A minibinder against 8-oxo-dGTP diphosphatase, substitution by substitution

We begin with a helical minibinder of 87 residues, modelled against 8-oxo-dGTP diphosphatase from Candidatus Ornithospirochaeta. Nothing here comes from a binding experiment: every structure and outcome is a prediction.

Target sequence: MVERITTAGIAIKDGKVFVAHRIEGGALSGMWEFPGGKNRYGESEEDTLRREYLEELGIDIEVGELFTSFDFTNKDKLYHLKAYFVSHLSTSYSLSVHTETRWVTSQELEKLEMGGSDGKIRSKLVPFLLNS

Starting design: MITKEEVDAMTYDEVKKLIDELQDELVEIVEKVRKKGPSSFTEEDRKNLKRIIYEYGIVFKRLGELFPEAAKYFPLGKEDLYKLLAQ

This is the structural model for those sequences.
Amino acid sequence: MVERITTAGIAIKDGKVFVAHRIEGGALSGMWEFPGGKNRYGESEEDTLRREYLEELGIDIEVGELFTSFDFTNKDKLYHLKAYFVSHLSTSYSLSVHTETRWVTSQELEKLEMGGSDGKIRSKLVPFLLNS
Amino acid sequence: MITKEEVDAMTYDEVKKLIDELQDELVEIVEKVRKKGPSSFTEEDRKNLKRIIYEYGIVFKRLGELFPEAAKYFPLGKEDLYKLLAQ
Repeated sequence: MVERITTAGIAIKDGKVFVAHRIEGGALSGMWEFPGGKNRYGESEEDTLRREYLEELGIDIEVGELFTSFDFTNKDKLYHLKAYFVSHLSTSYSLSVHTETRWVTSQELEKLEMGGSDGKIRSKLVPFLLNS
Repeated sequence: MITKEEVDAMTYDEVKKLIDELQDELVEIVEKVRKKGPSSFTEEDRKNLKRIIYEYGIVFKRLGELFPEAAKYFPLGKEDLYKLLAQ
């Protein structure tokens, strides 16, 4: 079975969390996500996030500590998800695969339509935000 | 085998899907050799790895055209792959 690392960035600013809405026509079509992407051979997880943010959002980031990790399967592949805290170094977004971005409260986050792995991140993130 | 002309006509989403497919093939070869040792590397694996490296070159050139700022993050670990091909 093929194993892949996938990454997600968790940006928190002024008590709100950054999320982005995927453009229609993909596997996560029409859903909200924590931006990130698949690690590539020879690439660090931090550089995966920096690369994906430049490609998808047009911004540089600083990659912080690991927030959470877990495994999931999709189409006979095993994914090791790694969600890192990130800091956005710009607010001038250029969207290549998203229709919009939002900074949301934990209450708003709970109401968003999210895919399975992003929903798992959310389930850990909301209590974290409420207890901080 | 993927051609430059085909890749030049692709959108970012299409290029990204193609890279994901190449990565799955690459990881499968590399992980097999890591787990089972160098003797598990077959002539079929060698042919596939050569093709993957060639196609990566075409695809990453296209990605660099689409996202020049991200190009510095496109390394493949080619030294490790060429070492595998040399055995």

The binder's second helix lies along the site. Its Y12 hydrogen-bonds to target E55, its K16 pairs with target E52 and E56, and its D20 and D24 meet target K38, R4 and K77. Binder I19, Q23, L26, V30 and L81 gather around the target loop carrying R40 and Y41, while binder F67, E69, A70, Y73 and F74 cover the target helix from D47 to E55.

Each trial changes the binder and is compared with the parent sequence, meaning the best design so far.

Trial 1 makes E28H, and predicted binding is unchanged. The glutamate rests against target V2, whereas histidine only grazes target M1 and V2, so this contact seems to matter little. The parent sequence stays.

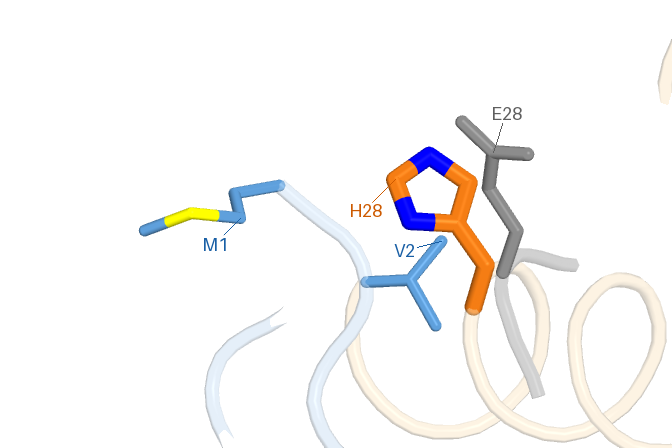
E28H beside target M1 and V2, with the old side chain gray, the new one orange and target residues blue. Here and below, any dashes link polar atoms that lie close in one sampled model; the text counts only contacts that most of the models share.

Trial 2, K35E+E69K+L81A, is predicted to be deleterious and is dropped. Lysine at 69 still leans on target L54, but the binder loses its faint touch on target E3 at 35, and alanine at 81 cannot reach target Y41. Other binder residues shift around that tyrosine, and no single cause stands out.

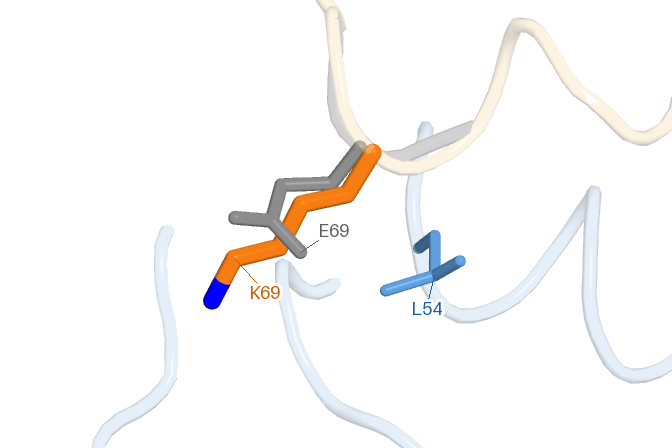
E69K next to target L54.

With F74Y in trial 3, predicted binding is improved. The ring keeps its place against target R51 and now also meets target E55, donating a hydrogen bond to it. The added hydroxyl, a good partner for a carboxylate, is the likely reason. This variant becomes the parent sequence.

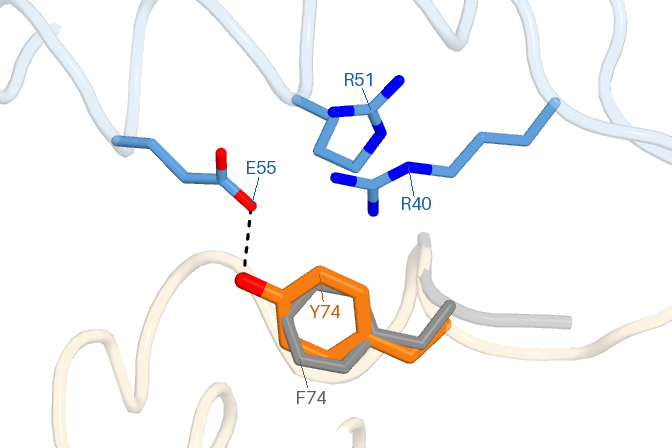
F74Y with target R40, R51 and E55.

Trial 4, L26F+V27L+Y74H, underperforms in silico and is set aside. Binder F26 and L27 both contact target Y41, though binder L81 loses it. The shorter histidine keeps target R51 but gives up E55, which plausibly undoes the previous gain.

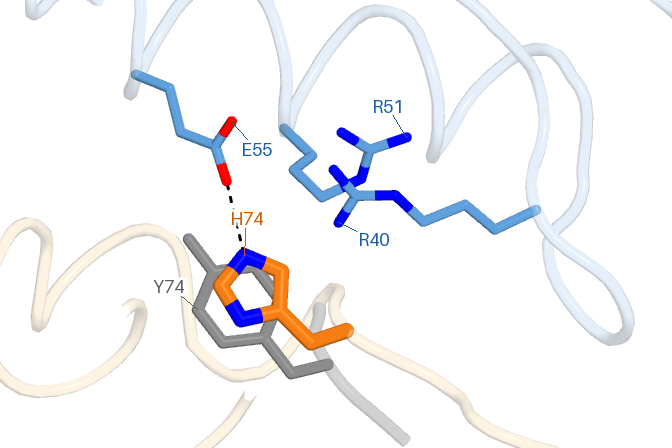
Y74H with target R40, R51 and E55.

In trial 5, D24Q+L63W+Y74F, predicted binding is sharply reduced, and the variant is discarded. Neutral glutamine stays near target R4 and K77 but cannot form the aspartate's salt bridges. Phenylalanine at 74 loses the hydrogen bond to target E55. Binder W63 supplies its own bond to E55, apparently without making up for those losses.

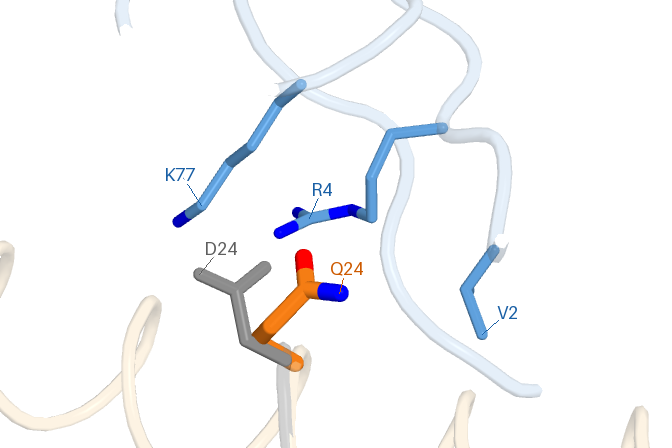
D24Q among target V2, R4 and K77.

Trial 6, Y12F+I19V+Q23R, is expected to hurt badly, and the parent sequence stands. The variant has no reliable placement on the target, so we can reason only from the old contacts. Phenylalanine lacks the hydroxyl that binds target E55, valine offers less surface to target R40, and arginine brings positive charge toward target R4 and R40.

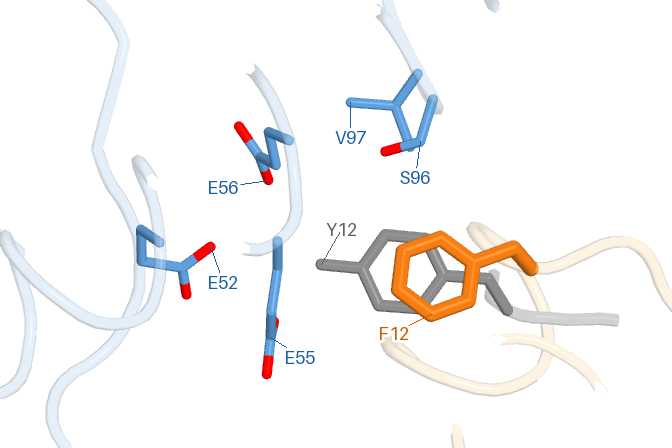
Y12F with target E52, E55, E56, S96 and V97.

Trial 7, L63D+E69W+Y73D, is inferior by the score and is not kept. Binder D63 pairs with target R40 but also sits near the like charge of target E55, and binder W69 bonds to the backbone of target L54. Aspartate at 73 gives up the tyrosine's broad contact with target D47, R50, R51 and L54, and binder Y12 loses E55. The lost aromatic contacts may outweigh the new polar ones.

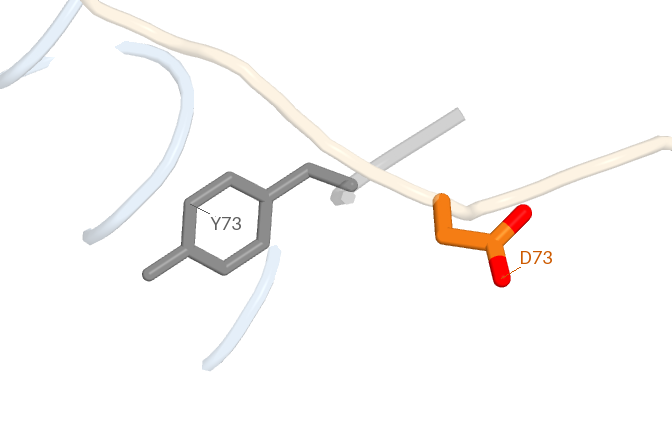
Y73D, with the old binder laid onto the new pose and no target residue near enough to draw.

Y12K+D20A+A70N, in trial 8, is predicted to be strongly deleterious and is rejected. The modelled placement is too uncertain to read new contacts. The substitutions remove a ring lying on target E55, S96 and V97, delete an acid paired with target R4 and K38, and put a larger polar group by target L54. Any of these could contribute.

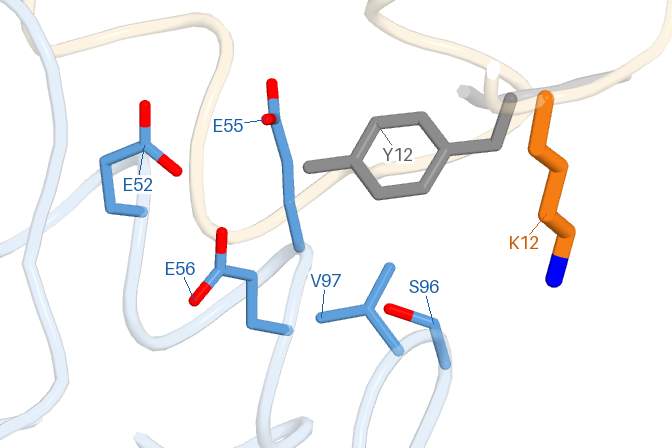
Y12K laid onto the earlier design's pose, with target E52, E55, E56, S96 and V97.

Trial 9, I19K+Q23L+L81M, underperforms in silico by a wide margin and goes no further. Lysine at 19 trades contact with target R40 for a salt bridge to target E52, at the price of approaching the positive target R51. Leucine at 23 cannot hydrogen-bond to the backbone of target Y41, and methionine at 81 leaves that residue too. A looser hold on this loop is a reasonable explanation.

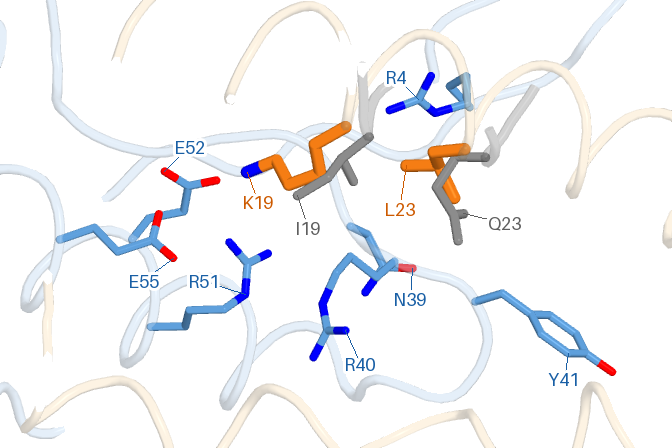
Q23L and I19K with target R4, N39, R40, Y41, R51, E52 and E55.

For trial 10, F60Y+L63M+A70D, predicted binding is reduced, so we keep the parent sequence. Binder Y60 loses the phenylalanine's contact with target R40, and binder M63 remains peripheral. Alanine at 70 fits against target L54, whereas aspartate lands beside target E55, where the two acids probably repel.

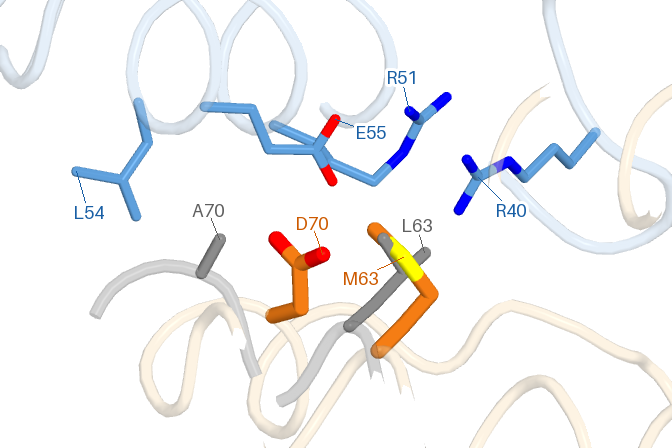
A70D and L63M with target R40, R51, L54 and E55.

Trial 11, D24I+V30A+F67D, is far inferior by the score and is abandoned. No dependable complex emerges. Isoleucine cannot pair with target R4 and K77, alanine offers less to target Y41, and an acid replaces the ring lying on target E55. This is another large loss involving binder D24, although neither isolates it.

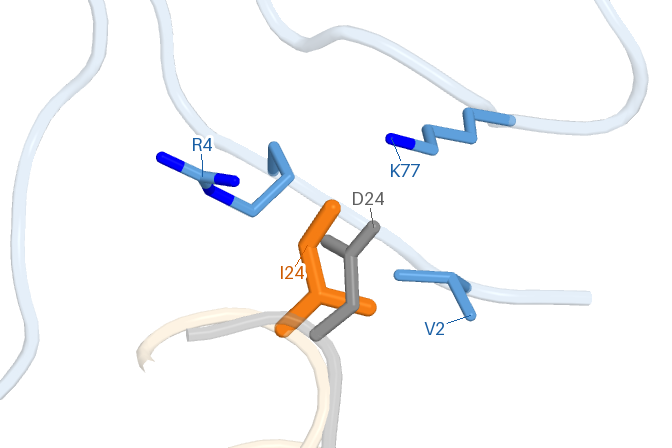
D24I laid onto the earlier design's pose, with target V2, R4 and K77.

In trial 12, K16Q+L26Y+E69V is expected to hurt severely and is not retained. Its position on the target is uncertain. Losing the lysine's salt bridges to target E52 and E56 is a natural suspect, but the bulkier residue at 26, beside target Y41, or the valine at 69 could share the blame.

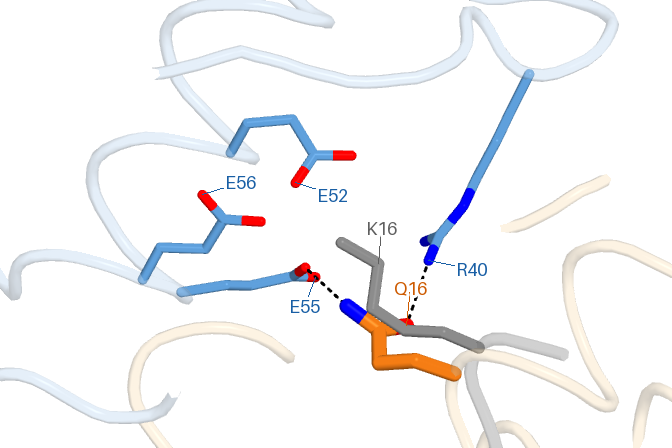
K16Q with target R40, E52, E55 and E56.

Trial 13, D13S+L63T+L81K, is predicted to be neutral, leaving the parent sequence in place. Serine at 13 skims target V97 as the aspartate does, and threonine at 63 loses only marginal contacts. Lysine at 81 largely withdraws from target Y41, but binder Y82 steps in. Leucine at 81 therefore looks replaceable.

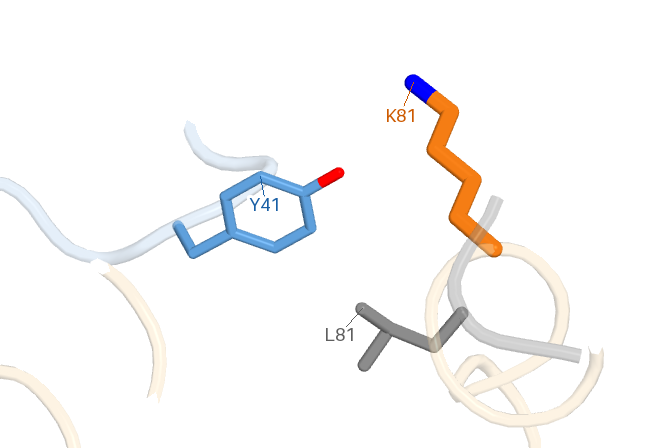
L81K beside target Y41.

Trial 14, Q23E+E31S+F60D, outperforms in silico. Glutamate at 23 preserves the hydrogen bond to the backbone of target Y41 while bringing negative charge near target R4 and R40. Binder D60 replaces a ring's contact with R40 by a salt bridge, and binder Y56 and L76 also settle against that arginine. Position 31 makes no lasting contact either way. Better charge matching is the likely benefit, and all three substitutions enter the parent sequence.

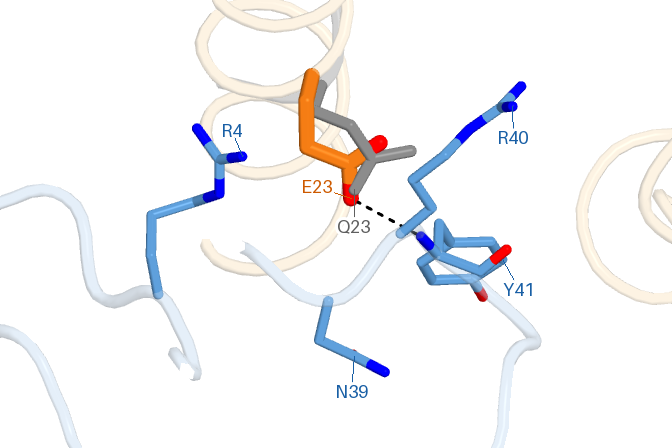
Q23E with target R4, N39, R40 and Y41.

Trial 15, D13M+Y56E+E69R, is predicted to be beneficial. Methionine at 13 makes fuller, nonpolar contact with target V97. Binder E56 forms a salt bridge to target R40, and binder E23 now does too. Arginine at 69 lies along target L54, hydrogen-bonds to the backbone of target G58 and pairs with target D60, contacts that lysine does not make in trial 2. We cannot divide the credit, and the whole set is carried forward.

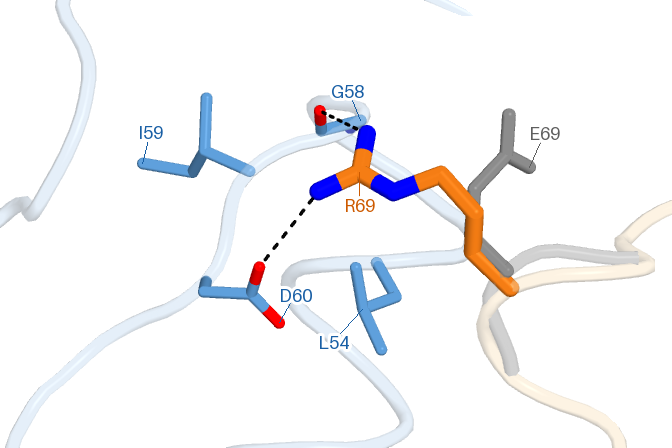
E69R with target L54, G58, I59 and D60.

F67Y, in trial 16, leaves predicted binding unchanged and is not adopted. Either ring lies against target E55. Unlike at position 74, the extra hydroxyl gains no hydrogen bond, which suggests that its value depends on where it points.

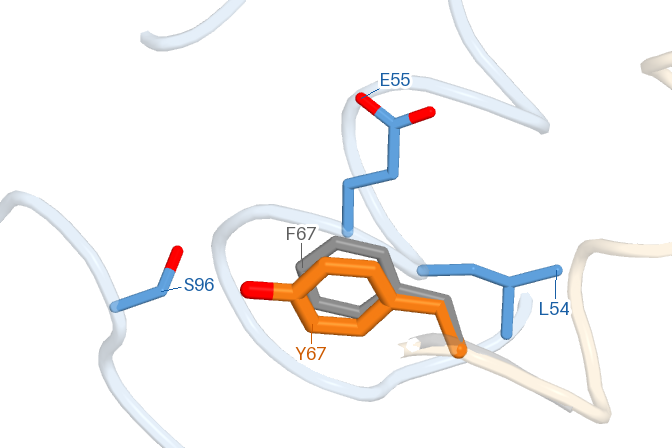
F67Y with target L54, E55 and S96.

Trial 17, D80F, is level with the parent sequence by the score and is not kept. Like the aspartate, the phenylalanine only brushes target Y41, so its larger nonpolar surface seems to go unused.

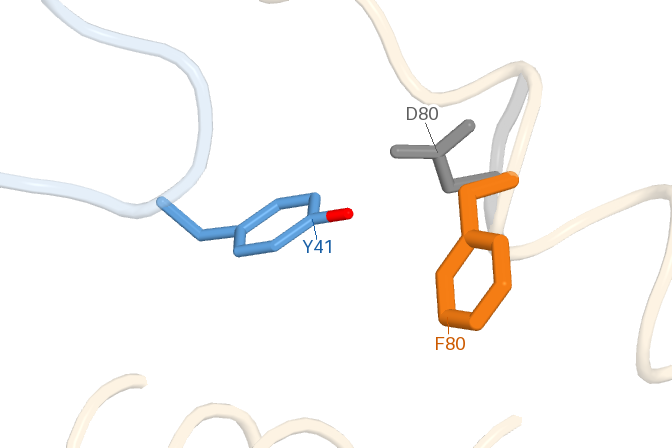
D80F beside target Y41.

In trial 18, D80E is predicted to be neutral, and the aspartate remains. The longer acid reaches target Y41 and hydrogen-bonds to it. That brings no clear benefit, perhaps because water satisfies these groups about as well.

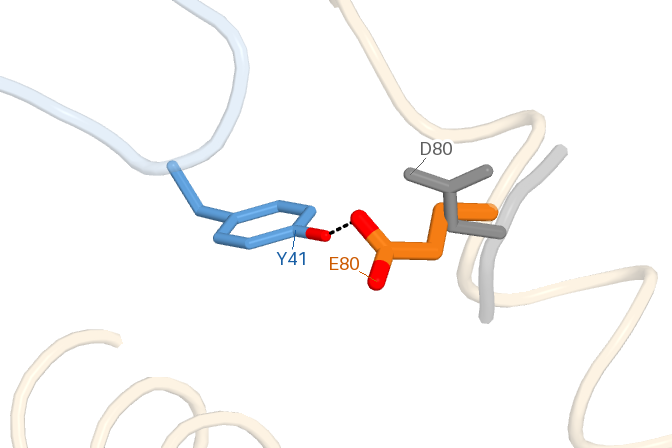
D80E beside target Y41.

Trial 19, Y12W+I19M+L63A, performs on a par with the parent sequence in silico and does not replace it. Tryptophan keeps contact with target E55 but loses the hydrogen bond and target S96 and V97, while binder F67 picks up S96. Methionine at 19 still meets target R40, and alanine at 63 gives up little. In this background, the hydrogen bond from position 12 appears dispensable.

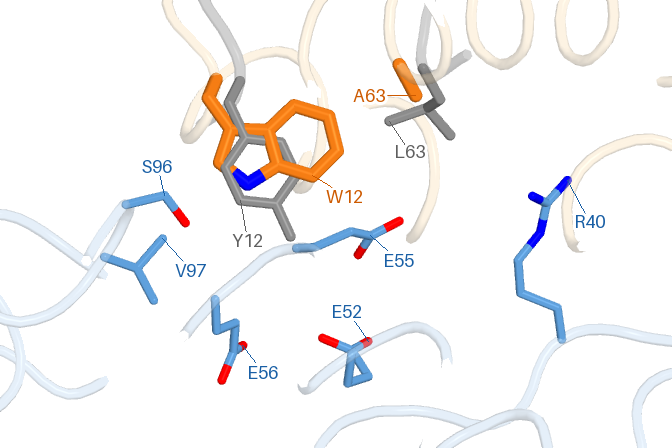
Y12W and L63A with target R40, E52, E55, E56, S96 and V97.

The best design overall comes from trial 15 and carries D13M+Q23E+E31S+Y56E+F60D+E69R+F74Y. It is far superior to the start by the score, and its interface is predicted with confidence.

Final design: MITKEEVDAMTYMEVKKLIDELEDELVEIVSKVRKKGPSSFTEEDRKNLKRIIYEEGIVDKRLGELFPRAAKYYPLGKEDLYKLLAQ

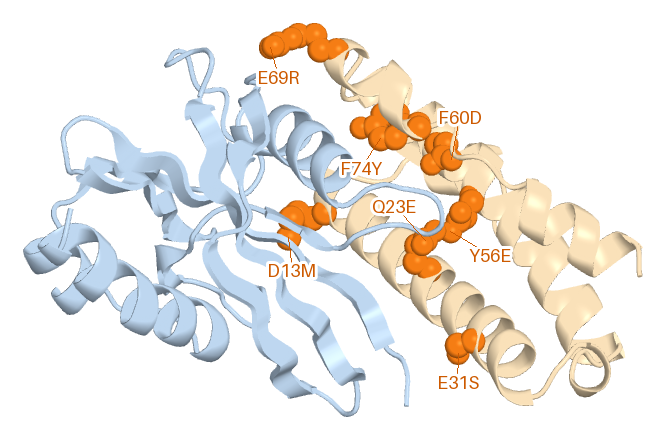
The final complex, with the target pale blue, the binder pale orange and side chains that differ from the start as orange spheres.

What does this target want from a binder? The predictions favor acids facing its basic patch: binder E23, E56 and D60 around target R40, and binder D20 and D24 toward target K38, R4 and K77. They favor bases facing its acids, with binder K16 at target E52 and E56, and binder R69 reaching target D60.

Along the target helix they favor aromatic rings. Tyrosine at binder position 74, bonded to target E55, is the only gain traced to a single substitution. Binder Y73 and F67 extend that cover, with a small A70 beside target L54 and tyrosine or tryptophan at 12. Nonpolar side chains at binder positions 13, 19, 26 and 30 complete the fit against target V97, R40 and Y41, while positions 28, 63, 80 and 81 allow some latitude.

The predictions argue against removing the charges at binder positions 16, 20 and 24, placing positive charge at 19 or 23, and introducing acids at 67, 70 or 73, near target L54 and E55. Those warnings come from combined substitutions, so each is an inference that remains to be tested on its own.